Mutating an antibody Fv against a Bacteroides cupin

The target is a cupin from Bacteroides, possibly a single domain of the protein: MTQKVEFFKELIYNDQHVAVKVMMETQCSKEIRILFKEGQSMREHQTDFPITVQILKGSIEFGVGAAKHLLNEGDMIALDPKTPHDLLALTQSIVRLSLSKEDSVGRVLKVIE

The starting Fv, numbered sequentially along each chain: VH: QVQLVQSGAEVKKPGASVKVSCKASGYTFTSSWYHWVRQAPGQGLEWIGKIYPSYSLTHFNQKFEDRATLTVDRSTSTVYMELSSLRSEDTAVYYCAKAKGINILYWGQGTTVTVSS VL: DIQMTQSPSSLSASVGDRVTITCRTSGNVYNSLAWYQQKPGKAPKLLIYNANKLQDAVPSRFSGSGSGTDYTLTISSLQPEDFATYYCQHSLYNVRTFGGGTKVEIK

The predicted pose of the binder on its target:
């Protein structure tokens, strides 16, 4: 089955925390959109599965342990399982999170609580 | 107390460049956005651009992208705005400002730049 | 990019009047909109952020409302010290744009 989603449509930002929406689930991955207002963050967390994160708009300070990575529009970072990480939006940003099929969307939602 | 102190007034000829400084005190310099905003006599506010000192990350109003340069000196906690190829319509008061989060909250006193022949 | 249209460009009102200033954007700014007050010879002062949040130490007679492309600043009971020019400003993504301003004159 062919699926199409539009990551730049219906952008509903949240004042209290980042806005997380499941955009697509395929046989290979779960594709999640995360909307950040400038200054919003996701606290340090990890998963048992590999993930990839791509910046679709804006700039993110991406923390991996003690290291900080500046990710600008179009940049991508891949994490091995059990890698602690955090995110800080330096500008209002749109982020694509690609989860392994076995990973849980529920764990992502708990990070923003 | 957050303070932004800008350099003094400048008089320039058309075609020249001007560099305005903005010294910050009373807070952590590198983890905030610094903005530049100008106001021509009798006119409204016009945003020029911003810089994040930790990364020297810059964004500009498209109108100024080819002529404006933003830099930092971290050792003196100073932000600089340079505008090149000056014209008479660049005559304005130039403000630096510091953000708190998304909001432009702390403003310098302004620097008058006059461009005349 | 996103254009800001403020109206009216000027107005005169009496102390105690309810004053309403509008700001229209050419595209959705997702409530990333602020209101500033500027008195002659002074730097702007932040009043409202995120469309409807009152900045610390700003009198409660100021309020913001709206969403999408239409935003409003309201002064519920105009005071003599509210004589100033008011600007809306969006902070969408990497850019900022100010509206043209509204000059409020007290009769």
């Amino acid at each position: 089955m062919t699926q199409k989603v539009e990551f730049f449509k219906e952008l509903i930002y949240n004042d209290q925390h980042v806005a997380v929406k499941v955009m697509m689930e395929t046989q290979c991955s779960k594709e999640i959109r995360i909307l950040f207002k400038e200054g919003q963050s996701m606290r340090e967390h990890q998963t048992d599965f590999p993930i990839t994160v791509q910046i679709l708009k804006g700039s993110i300070e991406f923390g991996v342990g003690a290291a900080k990575h500046l990710l600008n529009e179009g940049d991508m970072i891949a994490l091995d399982p059990k890698t602690p990480h955090d995110l800080l939006a330096l500008t209002q940003s749109i982020v694509r999170l690609s989860l392994s099929k076995e990973d849980s969307v529920g764990r992502v939602l708990k990070v923003i609580e | 107390q957050v303070q932004l102190v800008q350099s003094g007034a400048e008089v320039k000829k058309p075609g020249a460049s001007v560099k305005v400084s903005c010294k910050a005190s009373g807070y952590t310099f590198t983890s905030s956005w610094y903005h530049w905003v100008r106001q021509a006599p009798g006119q409204g506010l016009e945003w020029i651009g911003k810089i994040y000192p930790s990364y020297s990350l810059t964004h500009f109003n498209q109108k100024f992208e080819d002529r404006a340069t933003l830099t930092v000196d971290r050792s003196t906690s100073t932000v600089y705005m340079e505008l090149s190829s000056l014209r008479s319509e660049d005559t304005a008061v130039y403000y630096c400002a510091k953000a708190k989060g998304i909001n432009i909250l702390y403003w310098g006193q302004g620097t008058t730049v006059t461009v005349s022949s | 990019d996103i254009q800001m249209t403020q109206s009216p460009s000027s107005l005169s009102a009496s102390v105690g009047d309810r004053v309403t200033i509008t700001c229209r954007t050419s595209g959705n700014v997702y409530n990333s909109l602020a209101w500033y007050q500027q008195k002659p010879g002074k730097a702007p002062k932040l009043l409202i952020y995120n469309a409807n949040k009152l900045q610390d130490a700003v009198p409660s007679r100021f309020s913001g409302s709206g969403s999408g492309t239409d935003y409003t600043l309201t002064i519920s009971s105009l005071q003599p010290e509210d004589f100033a020019t008011y600007y809306c400003q969006h902070s969408l993504y990497n850019v900022r744009t100010f509206g043209g301003g509204t000059k409020v004159e007290i009769k």

All structures and binding changes here are computed predictions, not laboratory measurements.

What happens with heavy-chain Tyr52Phe, in CDR-H2?

Result: The mutation is predicted to impair binding, and the starting design remains the template. Tyr52 packs against target Leu90, whereas the Phe candidate cannot be placed reliably on the target. Only a hydroxyl is removed, and it has no evident hydrogen bond to the target, so the contacts do not explain the loss.

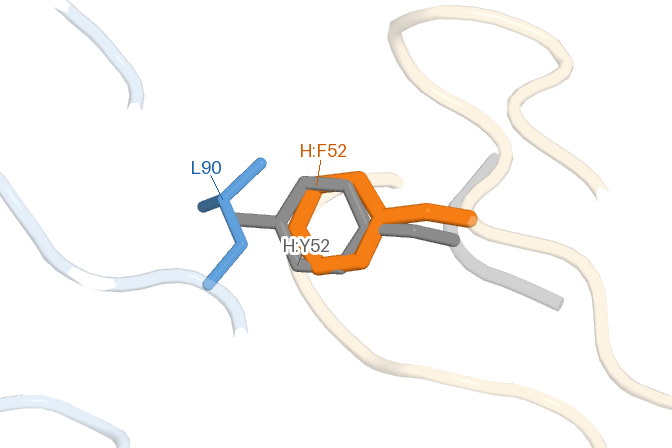
Heavy-chain Tyr52Phe beside target Leu90, with the old side chain gray, the new one orange and target residues blue. Here and below, any dashes link polar atoms that lie close in one sampled model; the text goes by what most predictions agree on, which may be fewer bonds.

How does heavy-chain Ser54Arg/light-chain Val95Pro fare?

Result: The pair is predicted to improve binding greatly and becomes the template. In CDR-H2, Ser54 has no stable target contact, while Arg54 forms a salt bridge with Glu61 on a target strand, near the like charge of target Lys68. Position 95, in CDR-L3, has no lasting contact as Val or Pro, though proline may stiffen the loop.

The pose also shifts. Heavy-chain Leu57 and His59 now pack against target Leu90 and Thr91, respectively. Light-chain Tyr30 trades packing on target Leu11 for a hydrogen bond to its backbone, and light-chain Asn94 loses its hydrogen bond to target Thr91. Neither mutation can be credited alone.

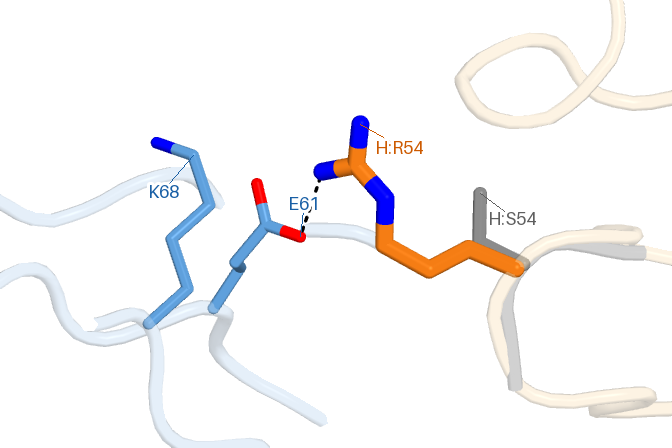
Heavy-chain Ser54Arg with target Glu61 and Lys68.

What does heavy-chain Gly101Lys do in CDR-H3?

Result: This candidate is predicted to be beneficial and is carried forward as the template. Neither Gly nor Lys holds a steady target contact here, so the contacts leave the gain unexplained. Replacing glycine may restrain the loop.

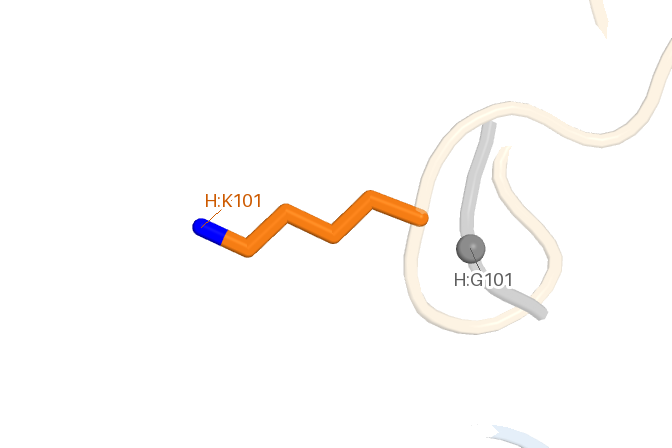
Heavy-chain Gly101Lys, with no target residue close enough to draw.

What is the effect of heavy-chain Leu57Met, in CDR-H2?

Result: It is predicted to be neutral, and the template keeps Leu. Leu57 rests on Leu90 in a target loop, while the longer, more flexible Met reaches the target's strand residues Ser59 and Leu70. One packing arrangement seems to substitute for the other.

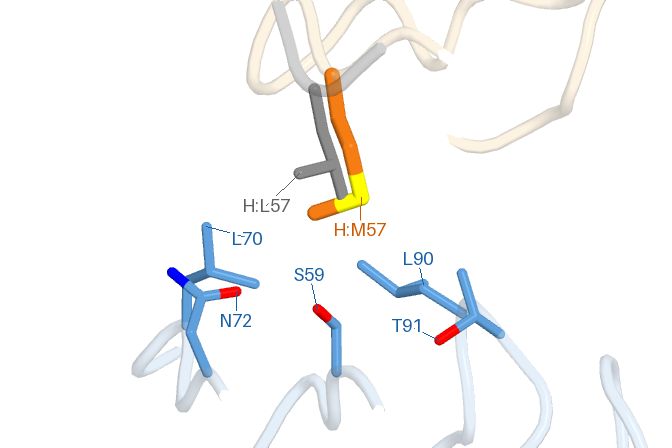
Heavy-chain Leu57Met with target Ser59, Leu70, Asn72, Leu90 and Thr91.

How does light-chain Asn31Arg, in CDR-L1, compare?

Result: Predicted binding is essentially unchanged, so Asn stays. Asn31 hydrogen-bonds to Asp15 in a target loop, and Arg packs against the same residue and forms a salt bridge. The cost of desolvating the charges and ordering a long side chain may cancel the added attraction.

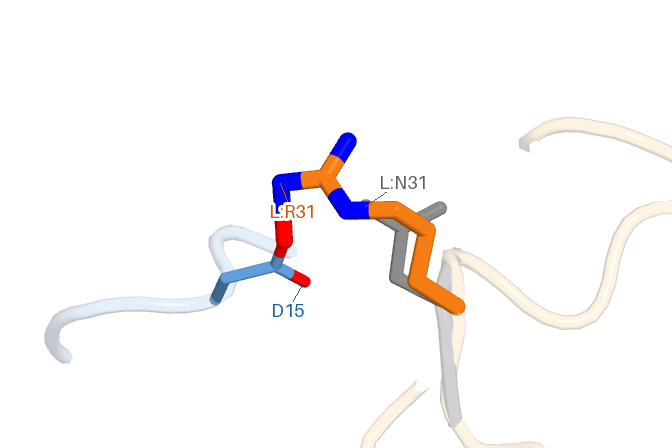
Light-chain Asn31Arg with target Asp15.

What follows from heavy-chain Trp33Glu, in CDR-H1?

Result: The mutation is predicted to be strongly deleterious and is dropped. Trp33 packs on target Leu90 and Thr91 and hydrogen-bonds to target Glu38 and the Leu90 backbone. With Glu, no dependable pose emerges. Losing the broad ring and placing an acid near target Glu38 probably both contribute.

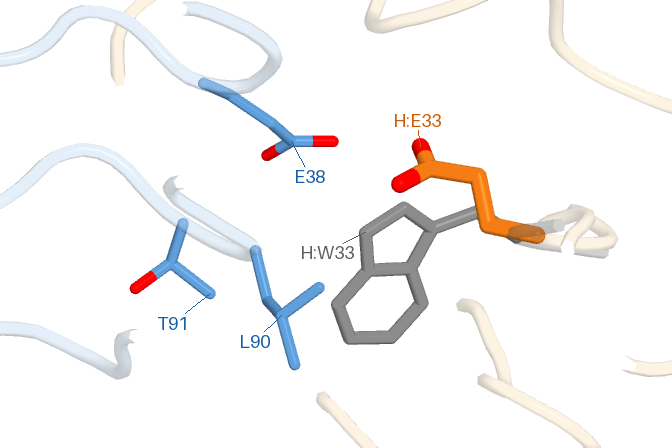
Heavy-chain Trp33Glu, laid onto the template's pose, with target Glu38, Leu90 and Thr91.

What about light-chain Tyr30Ile, in CDR-L1?

Result: Ile is predicted to impair binding, and the template retains Tyr. Tyr30 packs against target Ile12 and Tyr13 and hydrogen-bonds to the target Leu11 backbone. Ile packs against target Tyr13 and Asp15 instead, and its side chain cannot form hydrogen bonds. The backbone hydrogen bond from position 30 to target Lys37 survives, but heavy-chain Trp33 loses its bond to target Glu38. This target loop appears to favor a long aromatic side chain with a polar tip.

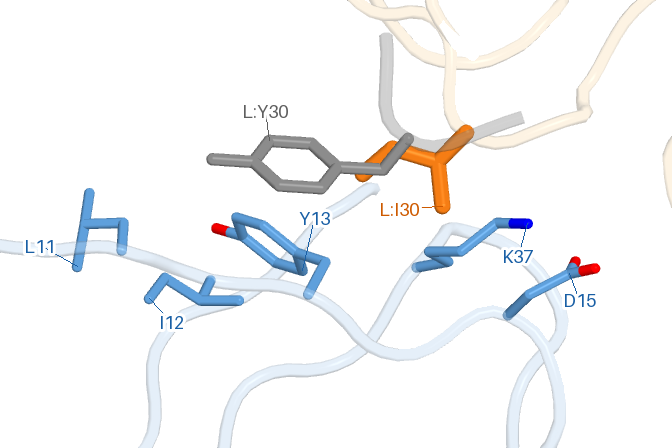
Light-chain Tyr30Ile with target Leu11, Ile12, Tyr13, Asp15 and Lys37.

How does heavy-chain Arg54Lys/light-chain Tyr30Asp perform?

Result: The combination is predicted to be deleterious and is set aside. Lys54 keeps the salt bridge to target Glu61 and no longer sits close to target Lys68. Asp30 still contacts target Ile12, Tyr13 and Lys37, but its hydrogen bond to the target backbone moves from Leu11 to Tyr13. Loss of the tyrosine ring would fit the Ile result, although the two mutations cannot be separated here.

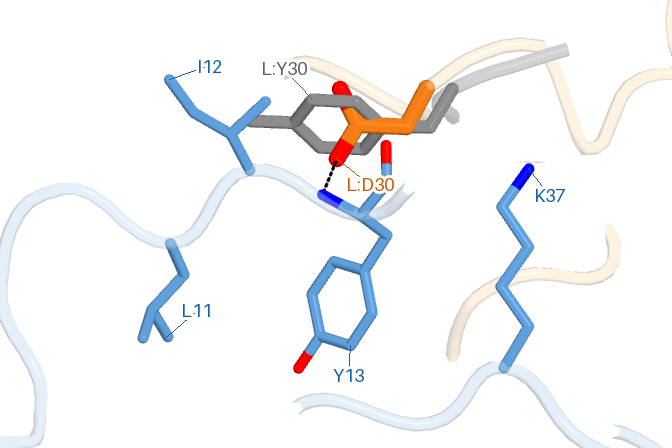
Light-chain Tyr30Asp with target Leu11, Ile12, Tyr13 and Lys37.

What happens with heavy-chain Trp33Ile/Leu57Gln?

Result: This candidate is predicted to impair binding severely, and the template stands. Ile33 only grazes target Glu38 and Leu90, without the packing and hydrogen bonds of Trp. Gln57 leaves target Leu90, hydrogen-bonds to target Ser59 and Asn72, and packs on target Leu70. Given the Trp33Glu result, position 33 is the likelier cause, but Gln57 is not tested alone.

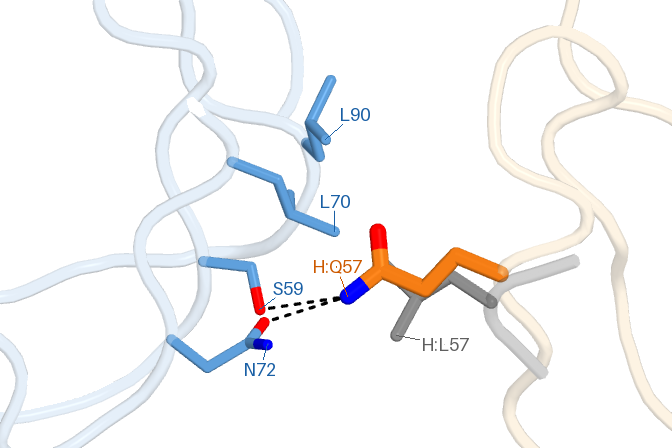
Heavy-chain Leu57Gln with target Ser59, Leu70, Asn72 and Leu90.

What does light-chain Tyr30Asp/Leu92Gly do?

Result: The pair is predicted to be deleterious and is not kept. Of the Tyr30 contacts, Asp retains only the backbone hydrogen bond to target Lys37. In CDR-L3, Leu92 packs on that same lysine, while Gly merely brushes target Gln92. Hydrogen bonds from light-chain Ser32 to target Lys37 and from heavy-chain Trp33 to target Glu38 also disappear. Both mutations remove packing surface, and either could be responsible.

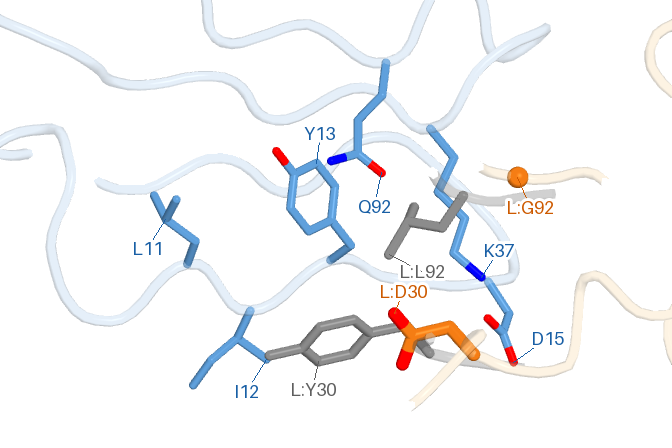
Light-chain Tyr30Asp/Leu92Gly with target Leu11, Ile12, Tyr13, Asp15, Lys37 and Gln92.

What comes of reversing a charge with heavy-chain Arg54Asp?

Result: The reversal is predicted to be neutral, and Arg remains. The salt bridge to target Glu61 gives way to a close pairing of like charges, while the unfavorable approach to target Lys68 disappears. With both an acid and a base nearby, the effects may offset each other. The salt bridge therefore looks dispensable, which cautions against crediting it for the gain from heavy-chain Ser54Arg/light-chain Val95Pro.

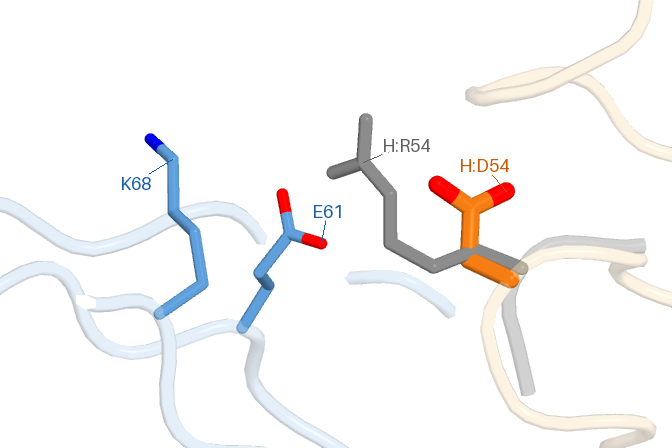
Heavy-chain Arg54Asp with target Glu61 and Lys68.

How does heavy-chain Ile102Glu, in CDR-H3, fare?

Result: Glu is predicted to improve binding, and this candidate becomes the template. Ile102 packs on target Glu38 in the starting design but has no persistent contact by this stage. Glu102 packs against Glu38, while heavy-chain Trp33 loses its hydrogen bond to that residue. An acid meeting an acid does not readily explain a gain, though nearby positive charges, such as target Lys37, may compensate.

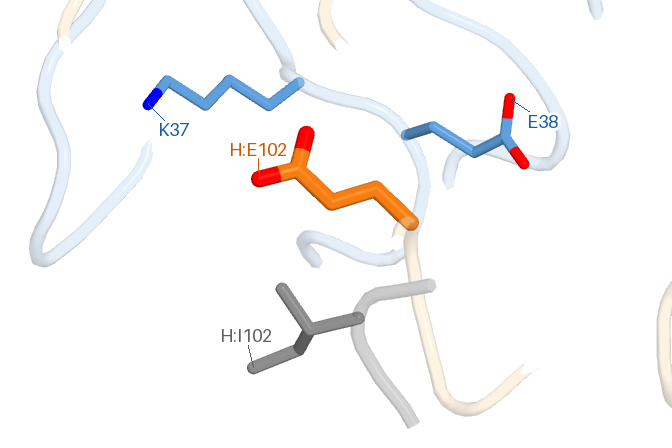
Heavy-chain Ile102Glu with target Lys37 and Glu38.

What is the effect of heavy-chain Trp33Tyr/light-chain Tyr93Leu?

Result: Together they are predicted to be highly deleterious, and neither is adopted. Tyr33 keeps the packing and backbone hydrogen bond at target Leu90 but loses target Thr91. In CDR-L3, Leu93 packs on target Gln92, as Tyr does. Light-chain Asn31 gains packing on target Asp15, but the template's packing of heavy-chain Lys101 on target Gly39 and of light-chain Leu92 on target Tyr13 is lost. A smaller ring at position 33 may be insufficient, though Leu93 could share the blame.

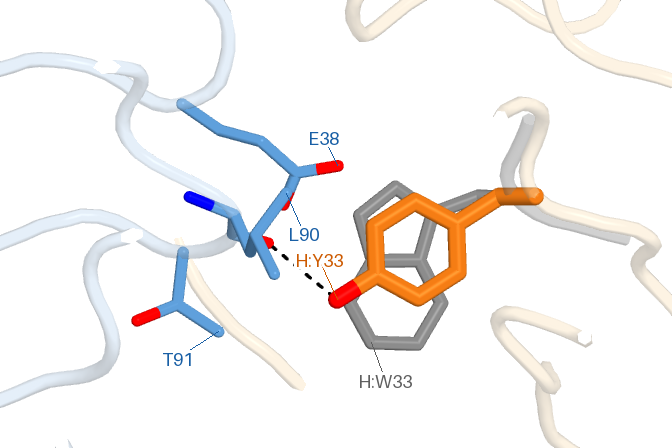
Heavy-chain Trp33Tyr with target Glu38, Leu90 and Thr91.

What follows from heavy-chain Glu102Lys?

Result: Lys is predicted to impair binding, so Glu stays. Although opposite in charge to target Glu38, Lys102 does not take over the packing there and finds no stable partner. Heavy-chain Trp33 and Asn103 gain hydrogen bonds to target Glu38 and its backbone, respectively, while heavy-chain Lys101 leaves target Gly39. Adjacent lysines may repel each other and unsettle the loop.

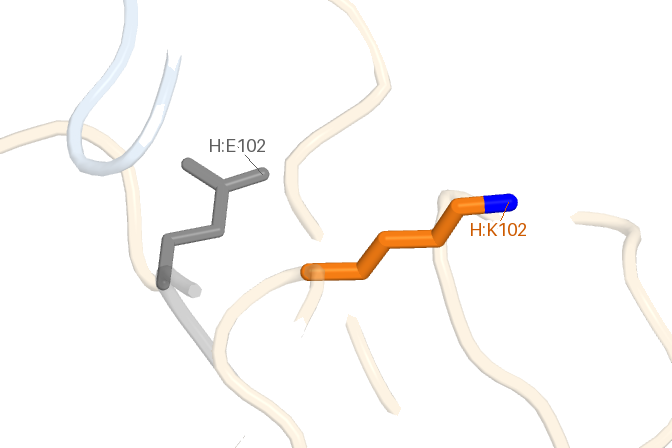
Heavy-chain Glu102Lys, with the old binder laid onto the new pose and no target residue close enough to draw.

How does heavy-chain Tyr55Trp, in CDR-H2, compare?

Result: The larger ring is predicted to be neutral, and the template keeps Tyr. Both residues hydrogen-bond to target Glu61 and pack on target Leu70. Trp exchanges packing on target Glu61 and Leu90 for target Lys68 and His69, and heavy-chain Trp33 regains its bond to target Glu38. Either aromatic donor seems to suit this strand surface.

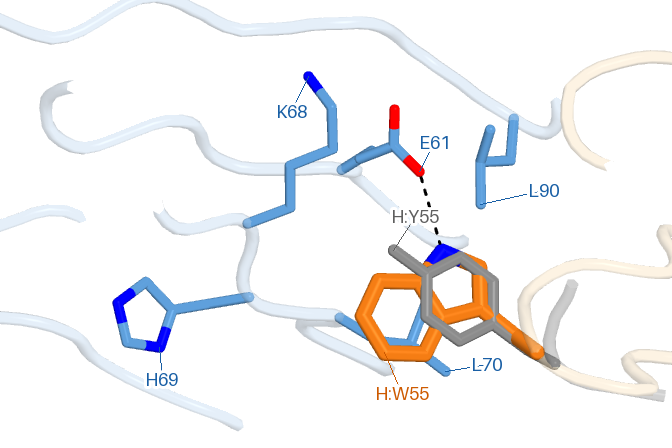
Heavy-chain Tyr55Trp with target Glu61, Lys68, His69, Leu70 and Leu90.

What does heavy-chain Lys50Ser do in CDR-H2?

Result: The mutation is predicted to be deleterious and is discarded. Lys50 forms a salt bridge with target Glu38, whereas the short, uncharged Ser has no lasting target contact. Heavy-chain His59 also loses its packing on target Thr91, while light-chain Asn31 gains packing on target Asp15. This salt bridge appears to matter more than the one at position 54.

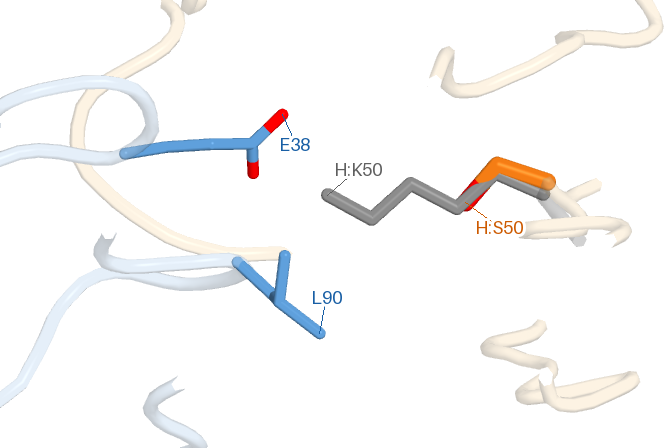
Heavy-chain Lys50Ser with target Glu38 and Leu90.

What happens with light-chain Asn50Gln, in CDR-L2?

Result: No appreciable change in binding is predicted, and Asn is retained. Asn50 has no regular target contact, and the longer Gln only skims target Asp15, probably too lightly to matter.

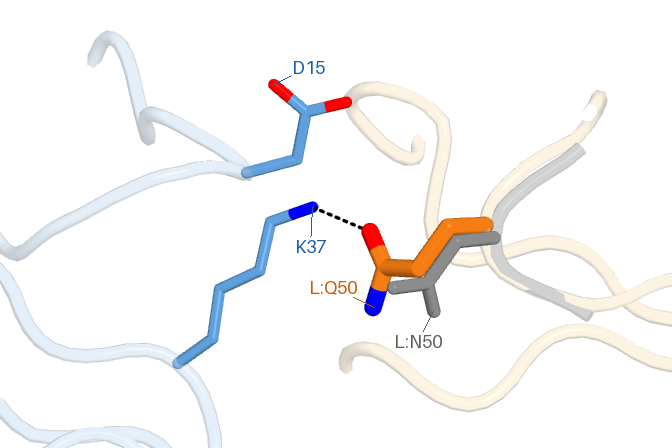
Light-chain Asn50Gln with target Asp15 and Lys37.

The best design overall carries heavy-chain Ser54Arg/Gly101Lys/Ile102Glu and light-chain Val95Pro. It has a confidently modelled interface and is predicted to bind far better than the starting Fv.

Its sequence is: VH: QVQLVQSGAEVKKPGASVKVSCKASGYTFTSSWYHWVRQAPGQGLEWIGKIYPRYSLTHFNQKFEDRATLTVDRSTSTVYMELSSLRSEDTAVYYCAKAKKENILYWGQGTTVTVSS VL: DIQMTQSPSSLSASVGDRVTITCRTSGNVYNSLAWYQQKPGKAPKLLIYNANKLQDAVPSRFSGSGSGTDYTLTISSLQPEDFATYYCQHSLYNPRTFGGGTKVEIK

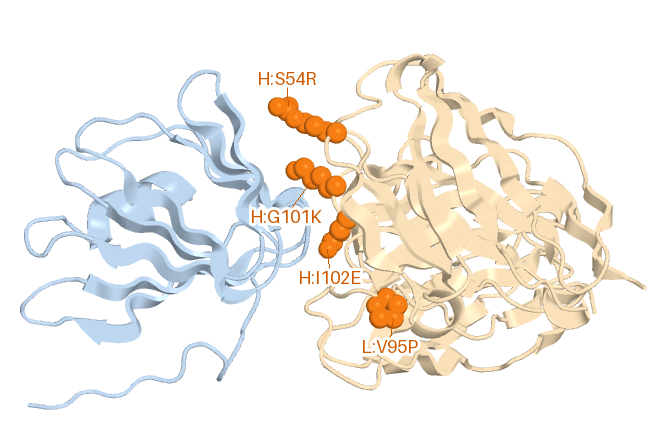
The final complex, with the target pale blue, the binder pale orange and side chains that differ from the start as orange spheres.

The predictions favor a binder that covers the target's Leu90 and Thr91 loop. Heavy-chain Trp33 supplies a broad ring and a hydrogen bond there, supported by heavy-chain Tyr52, Leu57 and His59. Target Glu38 is met by positive side chains, heavy-chain Lys50 and light-chain Arg96, though only the lysine is tested. The target's Leu11 to Tyr13 loop favors Tyr at light-chain 30, with light-chain Ser32 and Leu92 engaging target Lys37. Target Glu61 and Leu70 accept an aromatic hydrogen-bond donor, Tyr or Trp, at heavy-chain 55.

In CDR-H3, the predictions prefer Lys to Gly at 101 and Glu to Ile or Lys at 102, for reasons the contacts leave unclear. Light-chain Pro95 is supported only as part of a pair. Heavy-chain 54 and 57 and light-chain 31 and 50 tolerate some variation.

The predictions argue against shrinking heavy-chain Trp33 or light-chain Tyr30, removing the hydroxyl of heavy-chain Tyr52, or giving up the charge of heavy-chain Lys50. They also caution against choosing residues by opposite charge alone, since the salt bridges to target Asp15 and Glu61 show no clear computed benefit by themselves.